# Substitutions in a nanobody directed at bacterial thymidylate kinase

A tyrosine on a β-strand of bacterial thymidylate kinase was the landmark of the site examined here, lying between a helix of mixed polar and aliphatic residues and a pair of arginines.

Target sequence: MPEGVLITFEGIEGAGKTTQIELLVNWLIEHNITHRYFREPGSTALGEKVRELLLNDNHIDIDPVSELFLYLSARSALVHKELKPALADGYLVILDRFTDSTIAYQGYGLGIDIEMVKQACSLASSGLKPDITFLLDISPEDGLSRLSEFDKIESRGLEFLKRVRSGFLRLAEEDKDRIIVIDATQSIETISHIIIDRLSEFKV

Starting nanobody: QVQLQESGGGLVQPGGSLRLSCAASGDIRYIDILGWYRQSPGKQRELVATIDDGGDADHVYSVKGRFTISRENAKNAWYLQMNSLKPEDTGVYYCHALAPGGGISWGQGTQVTVSS

This is the structural model for those sequences.
Amino acid sequence: MPEGVLITFEGIEGAGKTTQIELLVNWLIEHNITHRYFREPGSTALGEKVRELLLNDNHIDIDPVSELFLYLSARSALVHKELKPALADGYLVILDRFTDSTIAYQGYGLGIDIEMVKQACSLASSGLKPDITFLLDISPEDGLSRLSEFDKIESRGLEFLKRVRSGFLRLAEEDKDRIIVIDATQSIETISHIIIDRLSEFKV
Amino acid sequence: QVQLQESGGGLVQPGGSLRLSCAASGDIRYIDILGWYRQSPGKQRELVATIDDGGDADHVYSVKGRFTISRENAKNAWYLQMNSLKPEDTGVYYCHALAPGGGISWGQGTQVTVSS
């Protein structure tokens, strides 16, 4: 029985991850490829509550370590309730953000010790690693210009996002076989073709 | 199950404007990716625009600058504002929703006709 495949999408806000996931899911459906889609934080009942706490304008100050634990609690629930079962059943699993996001945002962005962040992520994921990661790379200036009104996801400003982007690129240099860096300023169609072509390596 | 209903289509002259609406009902709490697709006569259905729950929106090149997708979470609705309409924008417009767990929902479609 072929094992499932875990595919993650990563990048700063405005990189177009949502569009590419949408196109990939529709392509998978059209080609009758069994799949599941999930997002982080979210997807489980616990995860959606965590998403509400982290991403809504609730005026609660959350320190970096508490923020890390909230993301990791949502991740643990998702891994156990959805990701591992789907992978064991042979699904192609599409995940909007995973461990690389936590290292980039909480580690490189907020300054939590990288090795401690990596260890905490390993615990939360129960050692689960993506088979392939698409990093949609874009400058923070260009990414922010793409966001619609009233976006409150990231309020820490441009310099924070520059550290996060640099963090993603550093992770990609450390794992070139897993993390595919894609220039997100390319057309929607070009990016989609790159993603689909690369996925053919997993006999999809 | 998520159920989608489009409205706002119609006949408009070139250069005119329309605003399409999509209303969602059912198990809508976890809808993440929202979108609009269109199908022109004799062509395959194509993506027009997407938006996620954080407001990250994207538009295909042929409509960029003329169309704007937006969402109103309090009403479980999203919109496509279409300005500077051209005859090639004629087609059936479908709203689309993707939820965690892989559920995809489509509306029934609303006709947009730009006649000269």
């Amino acid at each position: 029985m072929p094992e499932g495949v875990l595919i993650t999408f990563e990048g700063i806000e405005g990189a177009g991850k949502t569009t590419q996931i949408e196109l990939l899911v529709n392509w998978l459906i059209e080609h009758n490829i069994t799949h599941r889609y999930f997002r982080e934080p979210g997807s489980t009942a616990l995860g959606e509550k965590v998403r509400e706490l982290l991403l809504n304008d609730n005026h609660i100050d959350i320190d970096p370590v508490s923020e890390l634990f909230l993301y990791l609690s949502a991740r643990s629930a998702l891994v156990h309730k959805e990701l591992k079962p789907a992978l064991a059943d042979g699904y192609l699993v599409i995940l909007d953000r995973f461990t690389d996001s936590t290292i980039a945002y909480q580690g490189y962005g907020l300054g939590i010790d990288i090795e401690m962040v990596k260890q905490a992520c390993s615990l939360a994921s129960s050692g689960l690693k993506p088979d392939i990661t698409f990093l949609l790379d874009i400058s923070p200036e260009d990414g922010l210009s793409r966001l619609s009104e009233f976006d409150k996801i990231e309020s820490r400003g441009l310099e924070f996002l520059k550290r996060v982007r640099s963090g993603f690129l550093r992770l990609a240099e450390e794992d070139k076989d897993r993390i595919i860096v894609i220039d997100a300023t390319q057309s929607i169609e070009t990016i989609s073709h790159i993603i689909i072509d690369r996925l053919s390596e997993f006999k999809v | 199950q998520v159920q989608l209903q489009e409205s706002g289509g119609g006949l408009v002259q070139p250069g005119g404007s329309l605003r399409l609406s999509c209303a969602a009902s059912g198990d809508i709490r976890y809808i993440d990716i929202l979108g609009w697709y269109r199908q022109s006569p004799g062509k395959q259905r194509e993506l027009v625009a997407t938006i996620d729950d954080g407001g990250d929106a994207d538009h295909v090149y042929s409509v960029k600058g003329r169309f704007t997708i937006s969402r109103e979470n309090a009403k479980n609705a999203w919109y496509l504002q279409m300005n500077s309409l051209k005859p090639e924008d004629t087609g059936v417009y479908y709203c689309h929703a993707l939820a965690p767990g892989g559920g995809i929902s489509w509306g029934q479609g609303t006709q947009v006709t730009v006649s000269s």

Residues were numbered sequentially along each chain, not by an antibody scheme. In the starting model, CDR1 and CDR3 met that tyrosine, target Y37, while CDR2 reached target T18, T19, R39 and R51. The nanobody's own Y37, a framework residue, hydrogen-bonded to E22 and N26 on the target helix. Each round modified the best design so far, termed the parent. All structures and changes in binding were computed, and none was checked experimentally.

## Round 1: D52L/G54V/G102V

D52L/G54V/G102V was predicted to be strongly deleterious. In CDR2, L52 still rested against target T18, and V54 only grazed target I153; V102 in CDR3, like the glycine, had no stable partner. The nanobody shifted, and its T50 lost a hydrogen bond to target T19. Added bulk or reduced backbone freedom may have disturbed the loops, but no single substitution could be blamed.

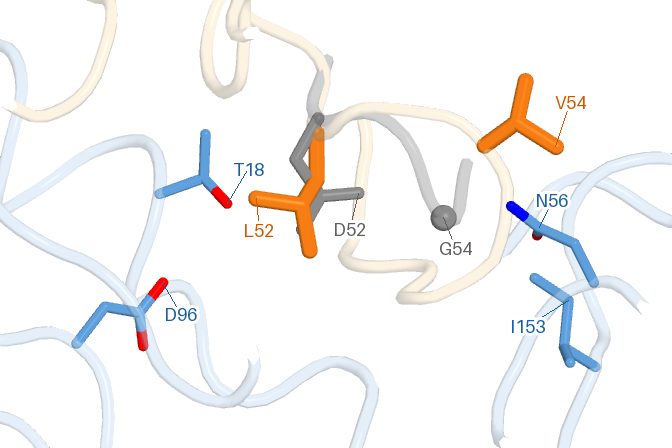
D52L and G54V near target T18, D96 and I153, with old side chains in gray, new ones in orange and target residues in blue. Each close-up shows one of several predicted models, with close polar atoms joined by dashes; the discussion ignores those that don't recur across predictions.

## Round 2: G55H

G55H was predicted to be neutral and was not retained. The backbone of this CDR2 glycine had hydrogen-bonded to target S148, whereas histidine merely brushed target L147, suggesting that the bond contributed little.

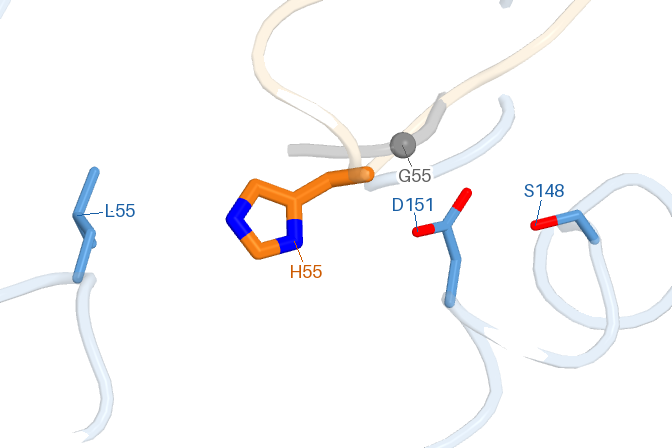
G55H with target L55, S148 and D151.

## Round 3: G55E

With G55E, predicted affinity was essentially unchanged, and the parent stood. The bond to target S148 again disappeared, and glutamate made only glancing contact with target F150 and D151. Position 55 thus appeared to accept quite different side chains without profiting from them.

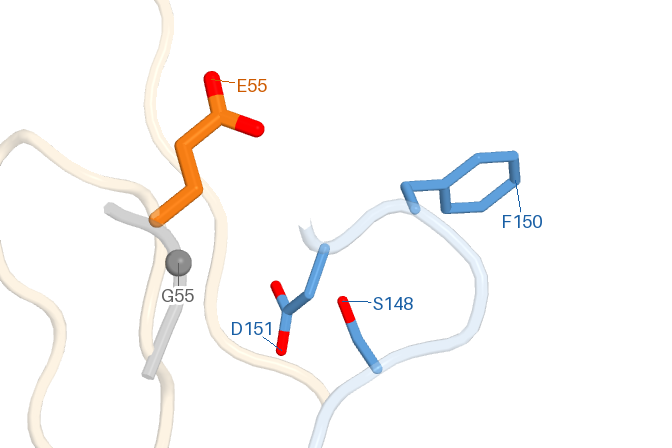
G55E beside target S148, F150 and D151.

## Round 4: Y30E/D32Y/D58S

The Y30E/D32Y/D58S variant was predicted to bind more weakly. In CDR1, E30 lost the tyrosine's packing against target E48. Y32 stayed against target Y37 and R39 and hydrogen-bonded to target D96, but gave up the aspartate's hydrogen bond to Y37 and salt bridge to R39. In CDR2, S58 preserved the bond to target T19 but no longer reached target I188. Any of these losses could have mattered.

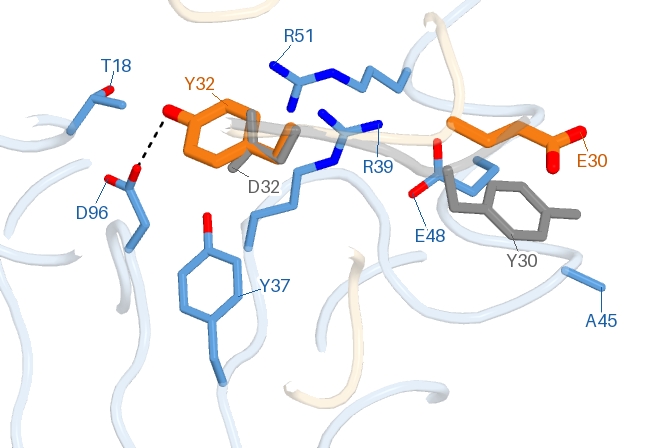
D32Y and Y30E among target Y37, R39, E48 and D96.

## Round 5: D32K/D53S/G102L

Predicted affinity decreased with D32K/D53S/G102L. Binder D32 had lain near the similarly charged target D96; lysine formed a salt bridge there, but lost the one to target R39 and brought positive charge close to target R51. S53 in CDR2 gave up the aspartate's salt bridges to those arginines, and binder L102 found no lasting contact. Poorer charge pairing was a plausible cause, although the substitutions were not separated.

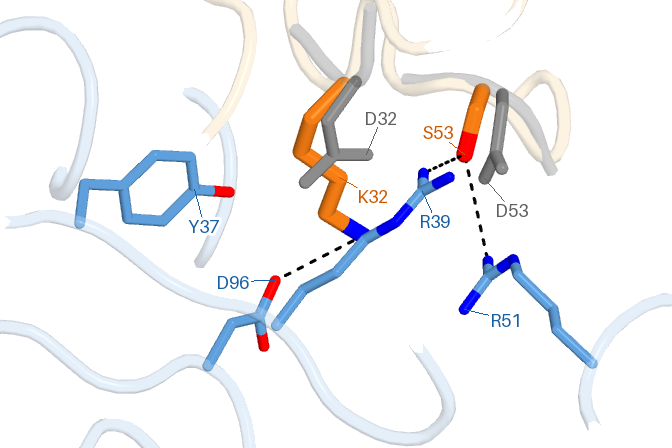
D32K and D53S with target Y37, R39, R51 and D96.

## Round 6: I104H

I104H was predicted to be beneficial, and the variant became the parent. This CDR3 isoleucine had lain against V25 and I29 on the target helix, while histidine retained only I29. Packing was also lost between binder H96 and target E22, and between binder P100 and target Y37, so the contacts did not explain the gain.

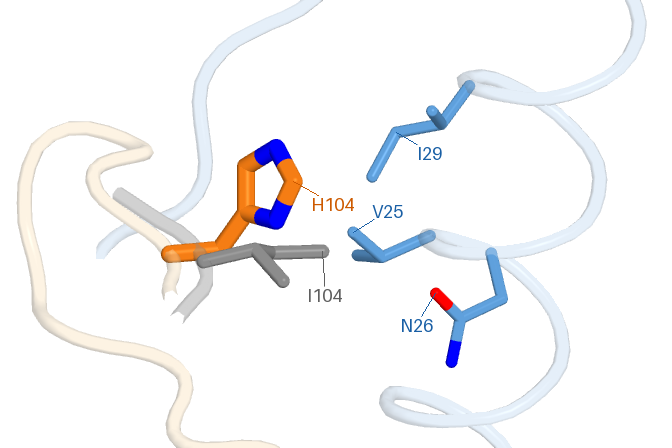
I104H beside target V25, N26 and I29.

## Round 7: D52N/G54D/P100N

D52N/G54D/P100N increased predicted affinity, and all three substitutions were carried forward. Binder N52 kept the aspartate's hydrogen bond and packing with target T18 while shedding its charge. D54 formed a salt bridge to target R51 where glycine had lacked a partner; the neighbouring D53 released that arginine and settled against target R39. In CDR3, N100 lost the proline's contact with target R39 but added a hydrogen bond to target S43. The new polar pairings may have helped, but their individual shares were unresolved.

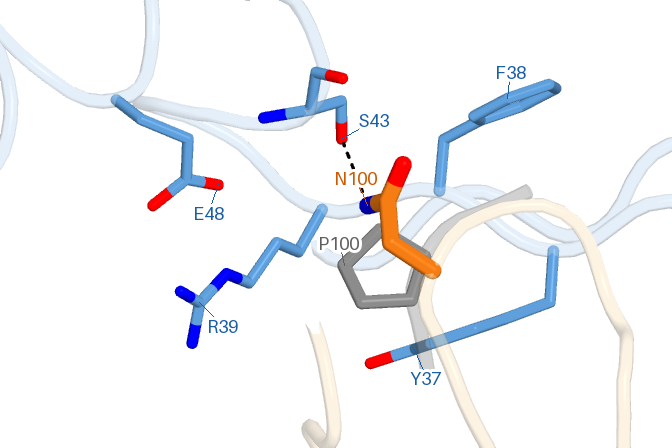
P100N with target Y37, F38, R39, S43 and E48.

## Round 8: G35Y

G35Y caused a large decrease in predicted affinity. The glycine, at the end of CDR1, had been in marginal contact with target E22. The variant could not be placed reliably on the target, so its contacts were unknown; there was probably no room for an aromatic ring so near the helix.

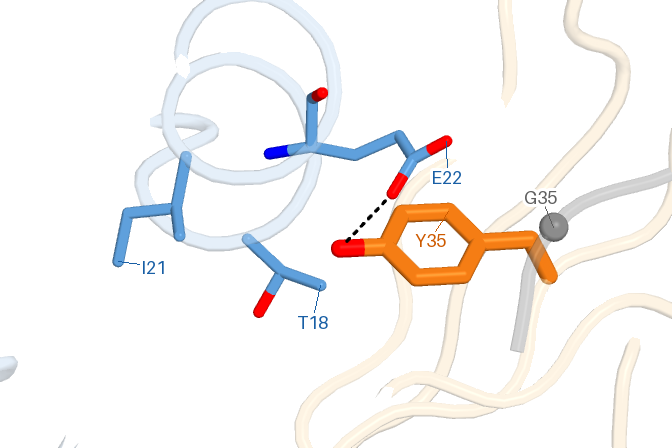
G35Y with target T18, I21 and E22.

## Round 9: A99K

A99K was predicted to be neutral, leaving the parent in place. Alanine and lysine at this CDR3 position both only skimmed target Y37, consistent with a side chain whose added length and charge stayed outside the interface.

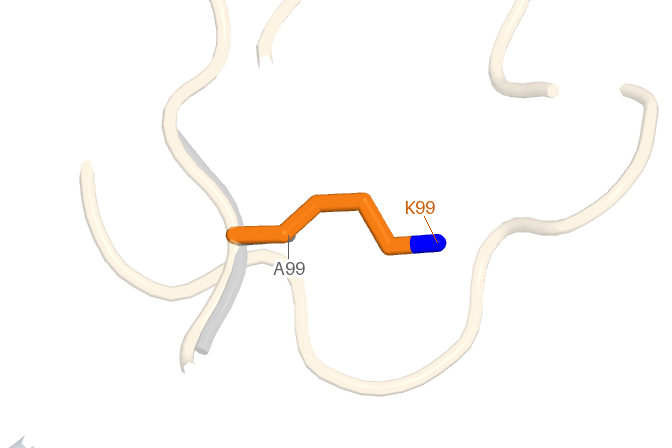
A99K, with no target residue near enough to be drawn.

## Round 10: N52T

N52T was predicted to be deleterious. Threonine remained against target T18 but lost the asparagine's hydrogen bond to it, and binder D53 no longer packed against target R39. The shorter, branched side chain presumably could not place its hydroxyl where the amide had been.

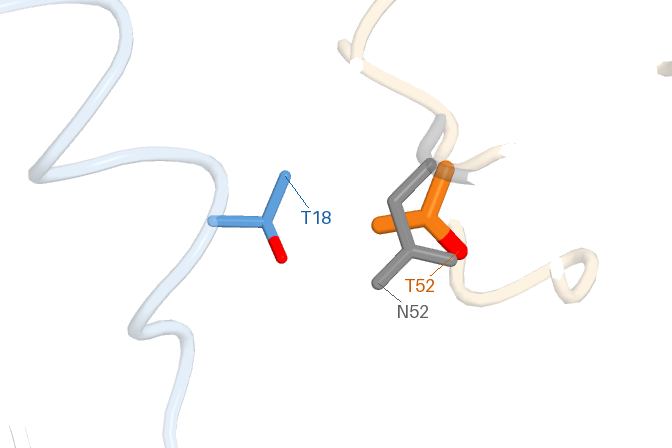
N52T next to target T18.

## Round 11: N52Q

The N52Q variant was predicted to bind more weakly. Glutamine kept the hydrogen bond to target T18 and extended to bond with target D96. Binder D53 regained its salt bridge to target R51 but, as with threonine, lost its packing against target R39. That shared loss suggested that asparagine's size suited the arrangement of the loop, which extra polar contacts could not replace.

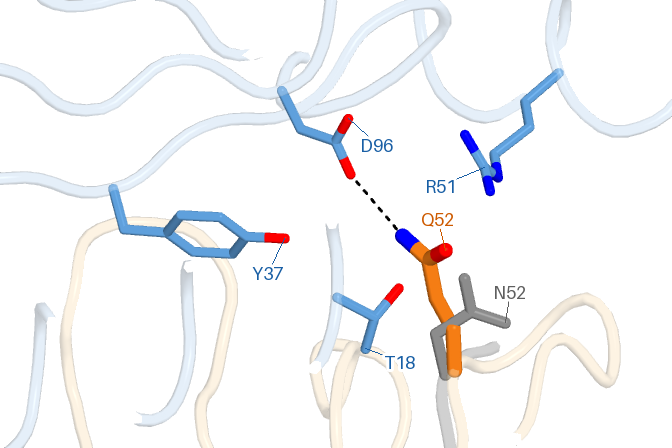
N52Q among target T18, Y37, R51 and D96.

## Round 12: H104I

The reversion H104I lowered predicted affinity, so histidine stayed. Isoleucine recovered contact with target V25, binder H96 again lay against target E22, and the backbone of binder G102 bonded to target H35. The result agreed with round 6, and once more the contacts offered no explanation.

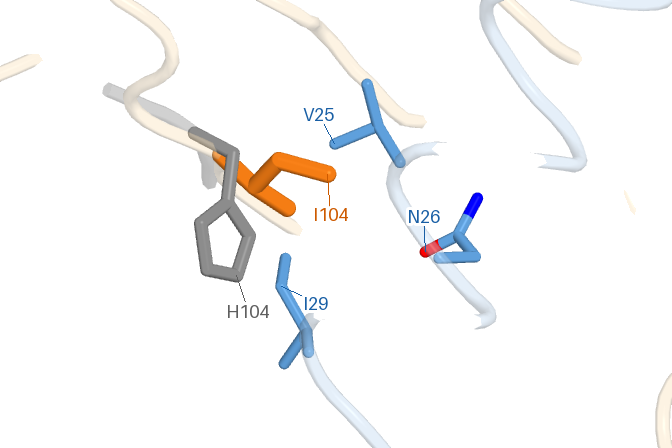
H104I beside target V25, N26 and I29.

## Round 13: G102I

G102I was predicted to be deleterious. The CDR3 glycine had lightly touched target H35 and Y37, whereas isoleucine held no persistent contact. Valine and leucine here had also belonged to variants predicted to bind more weakly, and this isolated change suggested that the loop benefited from glycine's small size or flexibility.

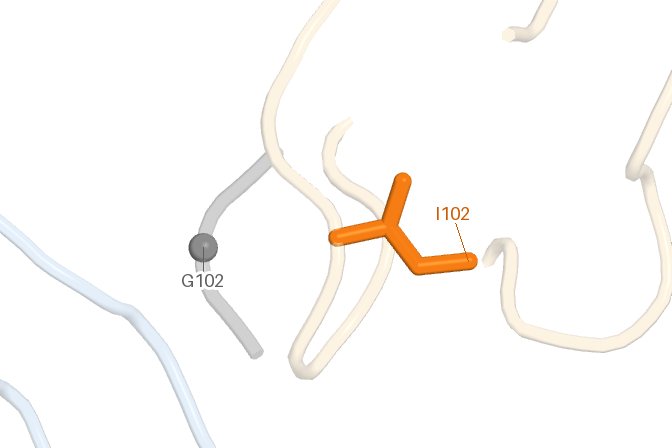
G102I, with the old binder superposed on the new pose and no target residue close enough to draw.

## Round 14: I51R/D54G/D58H

Predicted affinity decreased with the CDR2 combination I51R/D54G/D58H. The binder's new R51 formed a salt bridge with target D151, where isoleucine had only grazed target T18. H58 maintained the hydrogen bond to target T19 and added packing against target I188. G54, however, lost the salt bridge to target R51, which binder D53 took up while losing its packing against target R39. Removing D54 may have outweighed the gains, although it was not tested alone.

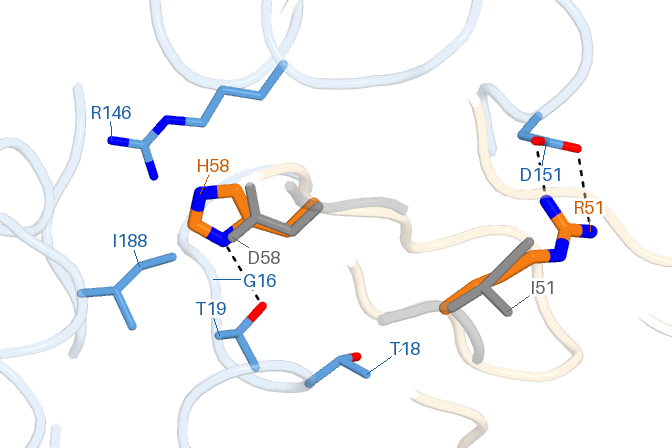
D58H and I51R with target T18, T19, R146, D151 and I188.

## Round 15: G35L/D58N/G101S

G35L/D58N/G101S was predicted to bind far more weakly, and no dependable model of the complex emerged. In the parent, G35 had bordered target E22, D58 had bonded to target T19, and the G101 backbone had bonded to R36 and Y37 on the target strand. Crowding at position 35 would fit round 8, but disruption at either other position remained possible.

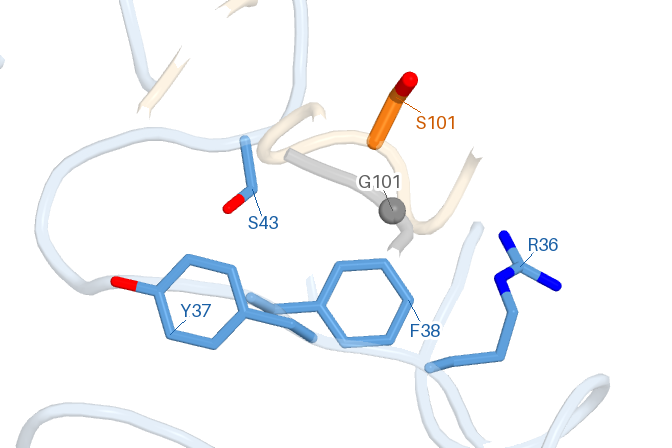
G101S with target R36, Y37, F38 and S43.

## Round 16: D32L

D32L was predicted to bind more tightly and was retained. Leucine preserved the packing against target Y37 and R39, without the aspartate's hydrogen bond or salt bridge. A nonpolar side chain plausibly suited the aromatic ring and the arginine's aliphatic stem, while avoiding the cost of stripping water from a carboxylate. Tyrosine and lysine had been tried here only alongside other substitutions, preventing a direct comparison.

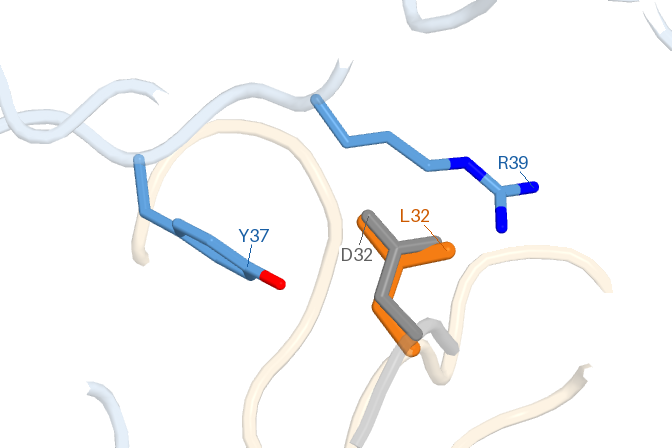
D32L against target Y37 and R39.

## The final design: D32L/D52N/G54D/P100N/I104H

The best design combined the substitutions of rounds 6, 7 and 16. It was predicted to bind far more tightly than the starting nanobody, and its interface was modelled with confidence.

Final sequence: QVQLQESGGGLVQPGGSLRLSCAASGDIRYILILGWYRQSPGKQRELVATINDDGDADHVYSVKGRFTISRENAKNAWYLQMNSLKPEDTGVYYCHALANGGGHSWGQGTQVTVSS

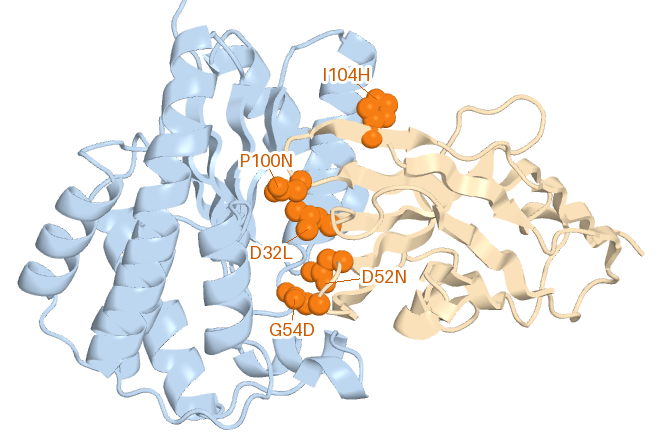
The whole final complex, with the target in pale blue, the binder in pale orange and side chains that differ from the start as orange spheres.

## What the predictions favored

Along the target helix, the modelled interface rested on nonpolar packing by binder I33, L47 and L98, and on hydrogen bonds from binder Y37, T50, D58 and H96 to target T19, E22 and N26. The backbone of binder G101 paired with the target strand. Most of these positions were never varied, so their importance was inferred from contacts alone.

Among isolated substitutions, the predictions favored leucine over aspartate at 32, against target Y37 and R39; asparagine over threonine or glutamine at 52, beside target T18; and histidine over isoleucine at 104, near target I29. Combined substitutions gave less direct support to aspartates at 53 and 54, facing target R39 and R51, and to asparagine at 100, bonded to target S43.

Binder positions 55 and 99 tolerated the replacements tried. The predictions argued against bulky residues in place of G102 and especially G35, and against choosing a side chain merely because it added contacts.